Antibody mutations against nucleoid-associated protein A2V71_04020

The surface this antibody covers is highly charged: a helical stretch bearing K20, E21, K23 and E24, strands bearing E26, E28 and E48, and another helical stretch bearing R78, I82 and K86. It belongs to the bacterial nucleoid-associated protein A2V71_04020.

Target sequence: MFDKAKQLYGLQKKARAIQKELKETEVEAKAANGLVSVVFNGEQHIQEVLIDESLLKPENKRDLEKALQQCVAEAISRVQAIASEKMKAIAGDLNIPGM

Starting antibody Fv: VH: QVQLPESGPRLVKPSETLSLTCSVSGESRGRRRIKITWIRQHPGKGLEWIGNIRYNGDTDYSPSLKTRLTISIDTSKNQFYLRLNSATAADTAVYYCARFLVYYNGGIYIPTSVDVWGQGTTVTVSS VL: DIVMTQSPLSLPVTPGEPASISCRSSQSLLSFFGLYRLDWYLQKPGQSPQLLIYLASKRLSGVPDRFSGSGSGTYFTLKISRVEAEDVGVYYCMQSVEDPPTFGQGTKVEIK

Folding the sequences together gives this model.
């Protein structure tokens, strides 16, 4: 009983530390030779979108749409891969009693 | 390059509020990634973490100080503030303002470690 | 809170000789990203602390290569391969793997 409660408290504390670490971690993806960029945090929340003013013309619409799609897809893919890969460490702690 | 001078009254009476300002200059990194910490050093003792603030206003407070502590930011002035209510002699210390290093690896930015410190300001709480 | 214990607390040194300081934590300092969030700071007499080593083993730009950090888990070491007179001061380790960040008690390094 007490050992399980102590273990649960330790897991909750680790989970909070991980979530804070993810919230503060950022991934930046760029496209269109650096003229388009997006930033996501480790919780997959968008933080920033930057578009160079040179792309804000009607003739650049399709190129801008492609660049944004590429940036968002790349940033999300990186964040998801990081989260998935690293969560295995904490899951391993849960599956090995007494650790 | 980056400087974080601390300022404020050097003498504070017991029960009054300890108030300090940190003025940040020379920062070349994106403002979104700025994370500032307050750390103090008691006479003849080691270092004690007080709290953090990010540029968006998110804070973390030391549990032992949380009930008396407010950390805030004025983004228009690039100034960060420390307020510690109900001061006692135990709050006598050198107070440092400092910033976090942002570690970069493989397209990932992680704030860690305290790489630039202000010069520190001594605050004495005494009648 | 994670307790950080430094050894020794006082370290008299002879210039040109090696020096070693250890730091032990009450819990592992391994973060989610697989990094040990353990820093080493030097506070020279009359100065603010300055970062030497971050993430257990990474030397901050501008720090002489005679300083090196190592360790894992709960035990970490700062080594100075050849002590110089400018290296005197108090050395602190700090963990930032979980809040509150905590410091060791300090190791005073001074010339004998």
């Amino acid at each position: 009983m007490f050992d399980k409660a102590k273990q649960l408290y330790g897991l909750q504390k680790k989970a909070r530390a991980i979530q804070k670490e993810l919230k503060e971690t950022e991934v930046e993806a760029k496209a269109a030779n650096g003229l388009v960029s997006v930033v996501f945090n480790g919780e997959q929340h968008i933080q920033e979108v930057l578009i160079d003013e040179s792309l804000l013309k009607p003739e650049n619409k399709r190129d801008l749409e492609k660049a944004l799609q590429q940036c968002v897809a790349e940033a999300i893919s990186r964040v998801q891969a990081i989260a998935s890969e690293k969560m295995k460490a904490i899951a391993g702690d849960l599956n090995i009693p007494g650790m | 390059q980056v400087q974080l001078p601390e300022s404020g009254p050097r003498l504070v009476k017991p029960s009054e509020t300890l108030s300090l300002t940190c003025s940040v200059s020379g920062e070349s990194r994106g403002r979104r990634r700025i994370k500032i910490t307050w750390i103090r050093q008691h006479p003849g003792k080691g270092l004690e973490w007080i709290g953090n603030i990010r540029y968006n206003g998110d804070t973390d407070y030391s549990p032992s100080l949380k009930t008396r502590l407010t950390i805030s930011i004025d983004t228009s002035k690039n100034q960060f503030y420390l307020r510690l209510n109900s001061a006692t002699a135990a709050d006598t210390a050198v107070y440092y303002c400092a910033r976090f290093l942002v570690y970069y690896n493989g397209g990932i930015y992680i704030p860690t470690s305290v790489d630039v410190w202000g010069q520190g300001t001594t605050v004495t709480v005494s009648s | 809170d994670i307790v950080m214990t430094q050894s020794p607390l006082s370290l008299p040194v002879t210039p040109g000789e090696p020096a070693s300081i250890s730091c032990r934590s009450s819990q592992s300092l391994l973060s989610f990203f697989g990094l040990y969030r353990l820093d080493w700071y030097l506070q020279k007499p009359g100065q603010s602390p300055q970062l030497l080593i971050y993430l257990a083993s990474k030397r901050l730009s501008g720090v002489p290569d005679r300083f090196s950090g190592s360790g894992s888990g709960t035990y970490f070491t700062l080594k100075i391969s050849r002590v110089e007179a400018e290296d005197v001061g108090v050395y602190y380790c700090m963990q930032s793997v979980e809040d509150p960040p905590t410091f060791g008690q300090g190791t005073k390094v001074e010339i004998k």

Numbering is sequential along each chain. Nothing here is measured in a laboratory; structures and outcomes alike are computed. Each design is compared with the incumbent, the best so far.

Q: Heavy-chain G106 has no steady contact, heavy-chain I110 grazes target T25, and light-chain F33 rests on target E21, T25 and I82. Do G106E, I110S and F33L push predicted affinity up or down?

A: Up, and this design becomes the incumbent. E106 gains a backbone hydrogen bond with target R78, while S110 only skims the surface. L33 leaves I82 but adds a backbone hydrogen bond with E21. These bonds may help, though no single mutation can take the credit.

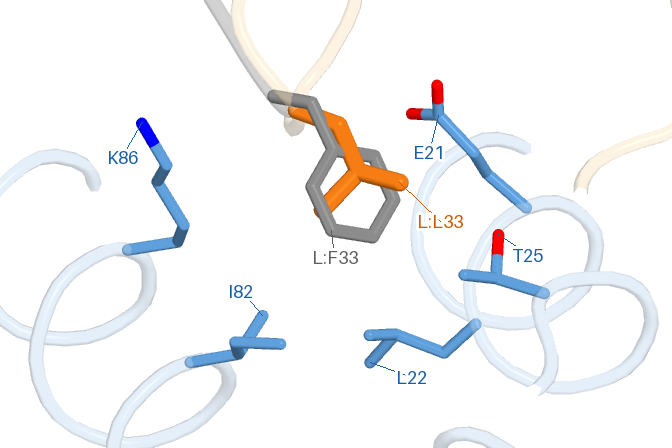
Light-chain F33L by target E21, L22, T25, I82 and K86, with the old side chain gray, the new orange and target residues blue. In every panel, a dashed line is a polar contact in that particular model; a bond that most other predictions lack is treated as absent in the text.

Q: Light-chain R37 and D99 form salt bridges with target E21 and K20, and light-chain V97 brushes target A17. Is binding impaired by R37Y, V97Q and D99E?

A: Yes, impaired, in the prediction. Y37 trades the salt bridge for a hydrogen bond and packing, Q97 still brushes A17, and E99 keeps its bridge. Losing the positive charge beside E21 is one possible cause.

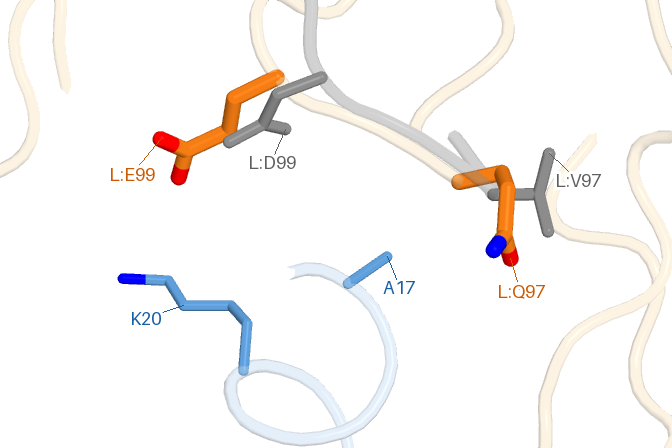
Light-chain D99E and V97Q by target A17 and K20.

Q: Light-chain R37K shortens that same partner of target E21 but keeps its charge. Where does it stand relative to the incumbent?

A: Level in predicted binding, so the incumbent stays. K37 hardly reaches E21, suggesting that the direct salt bridge is dispensable, at least with a positive charge nearby.

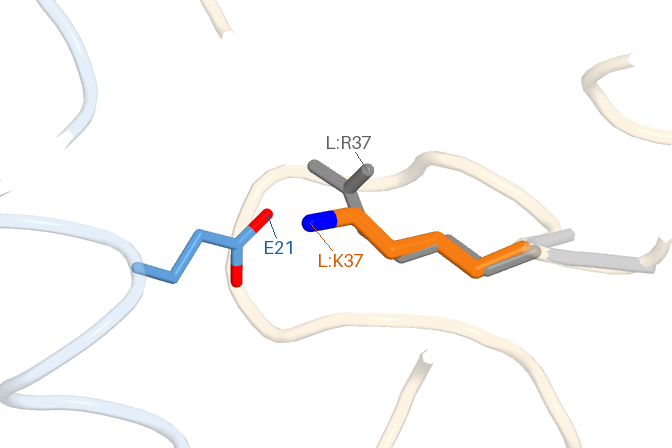
Light-chain R37K by target E21.

Q: Heavy-chain R33 pairs with target E26, light-chain S31 hydrogen-bonds to target E21, and light-chain E98 grazes target K13. After R33P, S31L and E98P, does the antibody bind more or less avidly?

A: Much less avidly, the model predicts. P33 and L31 have no steady contact, P98 only grazes K13, and the antibody shifts position. Two polar contacts disappear, and the prolines may also distort their loops.

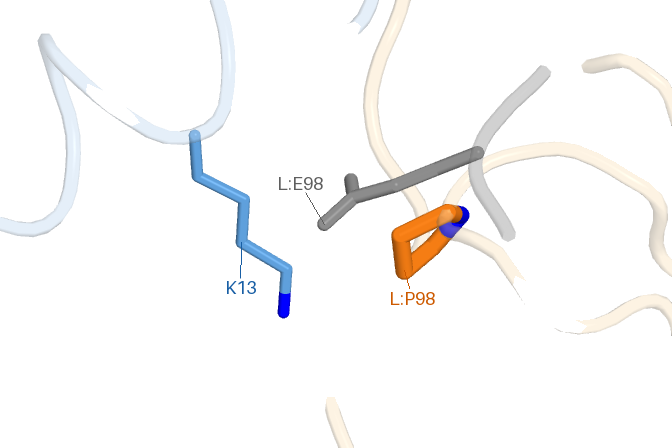
Light-chain E98P by target K13.

Q: Light-chain D99 pairs with target K20. Would you expect D99N to push affinity up or down?

A: Neither direction, by the computation, and D99 stays. The neutral N99 loses the salt bridge and only skims target K13 and K20. Heavy-chain D60 also pairs with K20, perhaps making a second acid unnecessary.

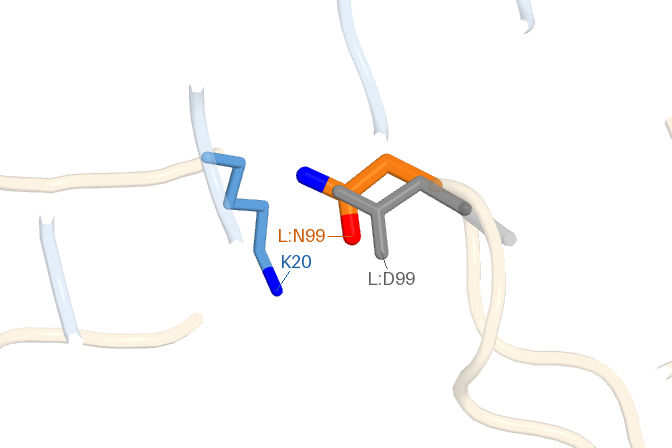
Light-chain D99N by target K20.

Q: Heavy-chain R32 forms salt bridges with target E26 and E48, and lies against the latter. Does R32L impair binding?

A: Yes, predicted binding weakens. Leucine keeps the packing on E48 but loses both bridges. This acidic patch probably needs a complementary charge more than a hydrophobic cover.

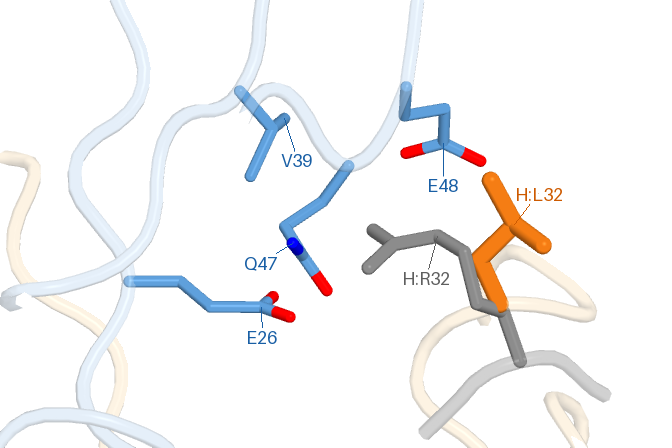
Heavy-chain R32L by target E26, V39, Q47 and E48.

Q: Heavy-chain S110 skims target E24 and T25, and light-chain G34 has no steady contact. Light-chain F32 lies against target I18, L22, K86 and M87, with a backbone hydrogen bond to E21. Where do S110I, F32L and G34D place the design?

A: Ahead in predicted binding, making it the incumbent. L32 keeps the backbone bond and settles against target E21, L22, T25, I82 and K86. The restored I110 just grazes T25, and D34 sits near the like charge of target E85. A better leucine fit is plausible, but it is not tested alone.

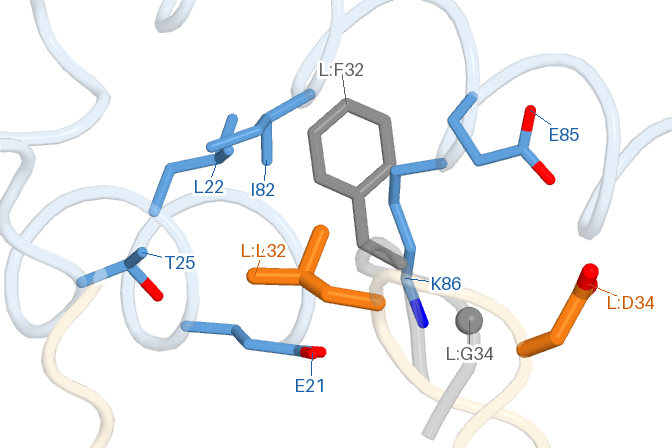
Light-chain F32L and G34D by target E21, L22, T25, I82, E85 and K86, with the old binder laid onto the new pose.

Q: Light-chain D99 still pairs with target K20. After D99Y, is binding more or less avid?

A: Apparently neither; predicted binding looks unchanged, and D99 remains. Tyrosine lies against K20 and hydrogen-bonds to target E24. Since asparagine is also tolerated, this position may simply be undemanding.

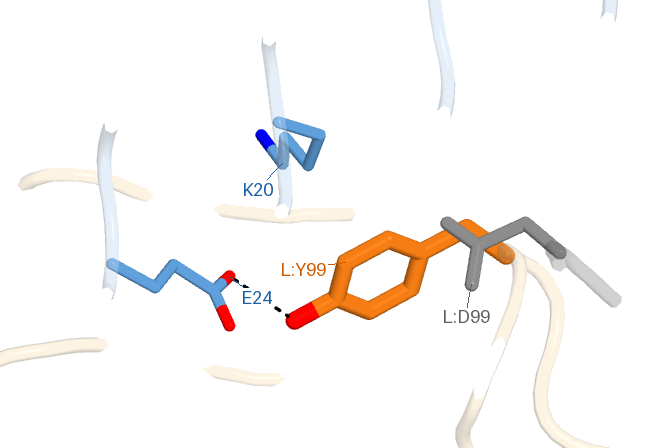
Light-chain D99Y by target K20 and E24.

Q: Heavy-chain K35 pairs with target E24, close to target K20. Light-chain S31 and R37 both engage target E21. Which way do K35Y, S31F and R37A push affinity?

A: Far down, in the prediction. The model cannot place this antibody reliably, so there are no new contacts to read. Removing three polar partners of two glutamates, while adding two bulky rings, may be too much at once.

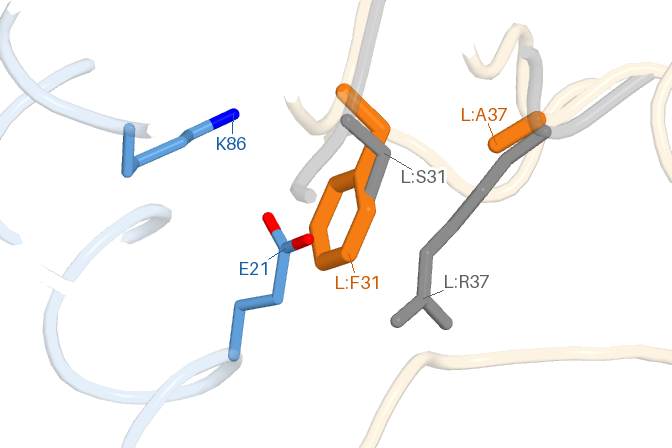
Light-chain S31F and R37A by target E21 and K86, with the variant laid onto the earlier design's pose.

Q: Heavy-chain P111 rests on target E24. Is binding impaired by P111L?

A: Yes, according to the model. Yet L111 touches both target E24 and E26 and adds a backbone-to-backbone hydrogen bond with E24. The contacts do not explain the loss.

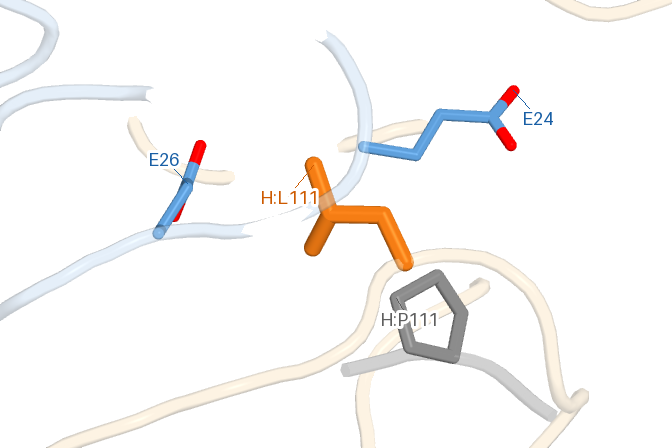
Heavy-chain P111L by target E24 and E26.

Q: Heavy-chain R54 pairs with target E24, light-chain S31 hydrogen-bonds to target E21, and light-chain D99 pairs with target K20. Could you place a design with R54K, S31N and D99N relative to the incumbent?

A: Far behind in predicted binding. K54 loses its salt bridge, and N99 merely packs against K20. N31 keeps a hydrogen bond to E21 and gains a backbone one with target K86. D99N alone was tolerated earlier, so suspicion falls on the other two mutations.

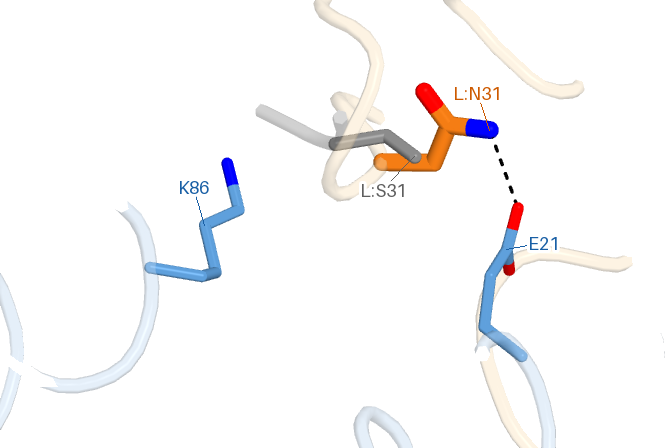
Light-chain S31N by target E21 and K86.

Q: Light-chain S31G removes the side chain that hydrogen-bonds to target E21. Does the antibody now bind more or less avidly?

A: More avidly, the model suggests, and this becomes the incumbent. G31 only brushes target E21 and K86, while heavy-chain I108 comes to rest on target R78. Glycine may give the light-chain loop room or freedom to settle. That fits the poor showing of leucine, phenylalanine and asparagine here, although each came with other mutations.

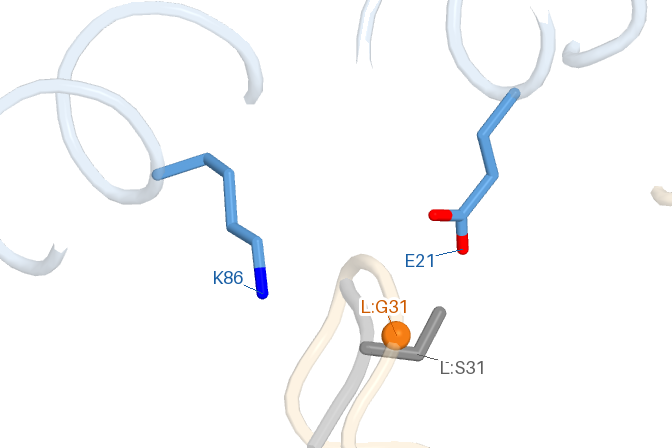
Light-chain S31G by target E21 and K86.

Q: Light-chain D99 both packs against and pairs with target K20. Does D99E move affinity up or down?

A: In neither direction, as computed, so D99 is kept. The longer E99 scarcely meets K20, again suggesting a dispensable bridge. This points to R37Y or V97Q for the earlier loss involving D99E, though the background has changed.

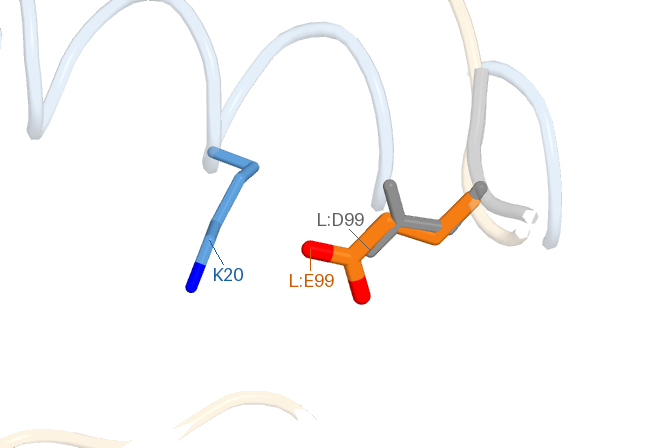
Light-chain D99E by target K20.

Q: Heavy-chain R33 pairs with target E26, heavy-chain P111 rests on target E24, and light-chain L30 has a backbone hydrogen bond with target K86. Do R33Y, P111L and L30V impair binding?

A: No, predicted binding is preserved, and the incumbent holds. Y33 hydrogen-bonds to E26 and lies against it, L111 again bonds to the E24 backbone, and V30 keeps the K86 bond. Heavy-chain R54 loses its bridge to E24. Since P111L alone hurt, its companions or the newer background may compensate.

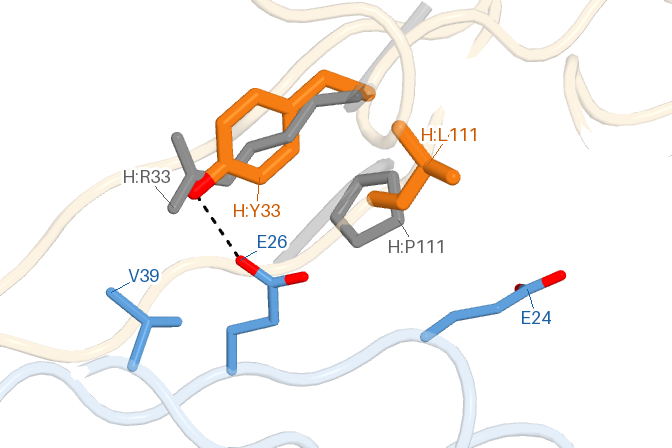
Heavy-chain R33Y and P111L by target E24, E26 and V39.

Q: Heavy-chain E106 has a backbone hydrogen bond with target R78. Heavy-chain Y109 bonds to the target E26 backbone, covers E26 and E28, and hydrogen-bonds to E28. Light-chain V97 brushes target A17. Where do E106G, Y109T and V97L leave the design?

A: Behind the incumbent in predicted binding. G106 and T109 keep their backbone bonds, but the tyrosine's packing and E28 hydrogen bond vanish, while L97 merely grazes target E21. Losing the ring is a plausible cause, though it is not isolated.

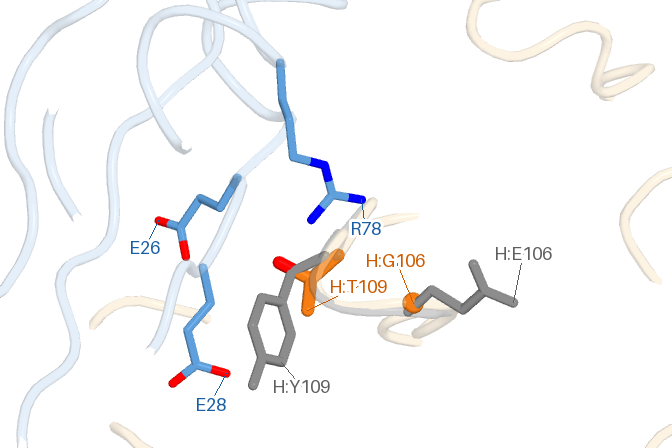
Heavy-chain Y109T and E106G by target E26, E28 and R78.

The best design overall is therefore the incumbent established by S31G. It carries heavy-chain G106E and light-chain S31G, F32L, F33L and G34D, and is predicted, with a confidently modelled interface, to bind far better than the start.

Final design: VH: QVQLPESGPRLVKPSETLSLTCSVSGESRGRRRIKITWIRQHPGKGLEWIGNIRYNGDTDYSPSLKTRLTISIDTSKNQFYLRLNSATAADTAVYYCARFLVYYNEGIYIPTSVDVWGQGTTVTVSS VL: DIVMTQSPLSLPVTPGEPASISCRSSQSLLGLLDLYRLDWYLQKPGQSPQLLIYLASKRLSGVPDRFSGSGSGTYFTLKISRVEAEDVGVYYCMQSVEDPPTFGQGTKVEIK

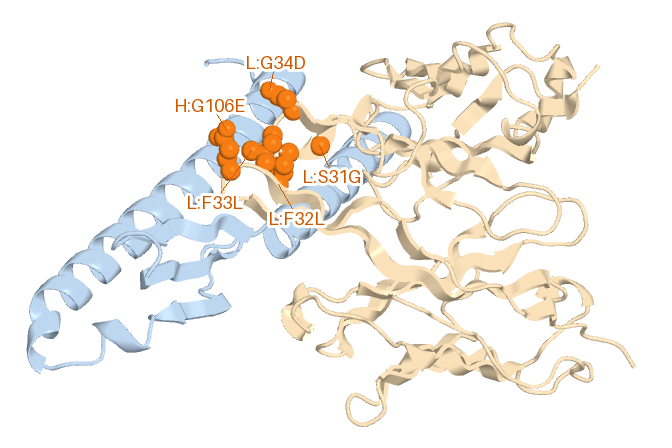
The final complex, with the target pale blue, the binder pale orange and side chains that differ from the start as orange spheres.

What does this target want? The predictions favor positive side chains facing its glutamates, most clearly heavy-chain R32 at target E26 and E48. Heavy-chain R33 at E26, and K35 and R54 at E24, fit that pattern, though none is tested alone. Heavy-chain D58 and D60 meet target K23 and K20 and are never varied. Along the target strand, the favored design has backbone bonds from heavy-chain G107 and Y109, the tyrosine ring over E26 and E28, and P111 against E24.

On the helices, the predictions favor glycine at light-chain 31, followed by two leucines, introduced alongside other mutations, that cover target L22, I82 and K86 between them. Light-chain 37 accepts arginine or lysine beside E21, and light-chain 99 tolerates acidic, amide or aromatic side chains. They argue against leucine at heavy-chain 32, P111L on its own, larger side chains at light-chain 31, and stripping several polar partners from the target's glutamates at once.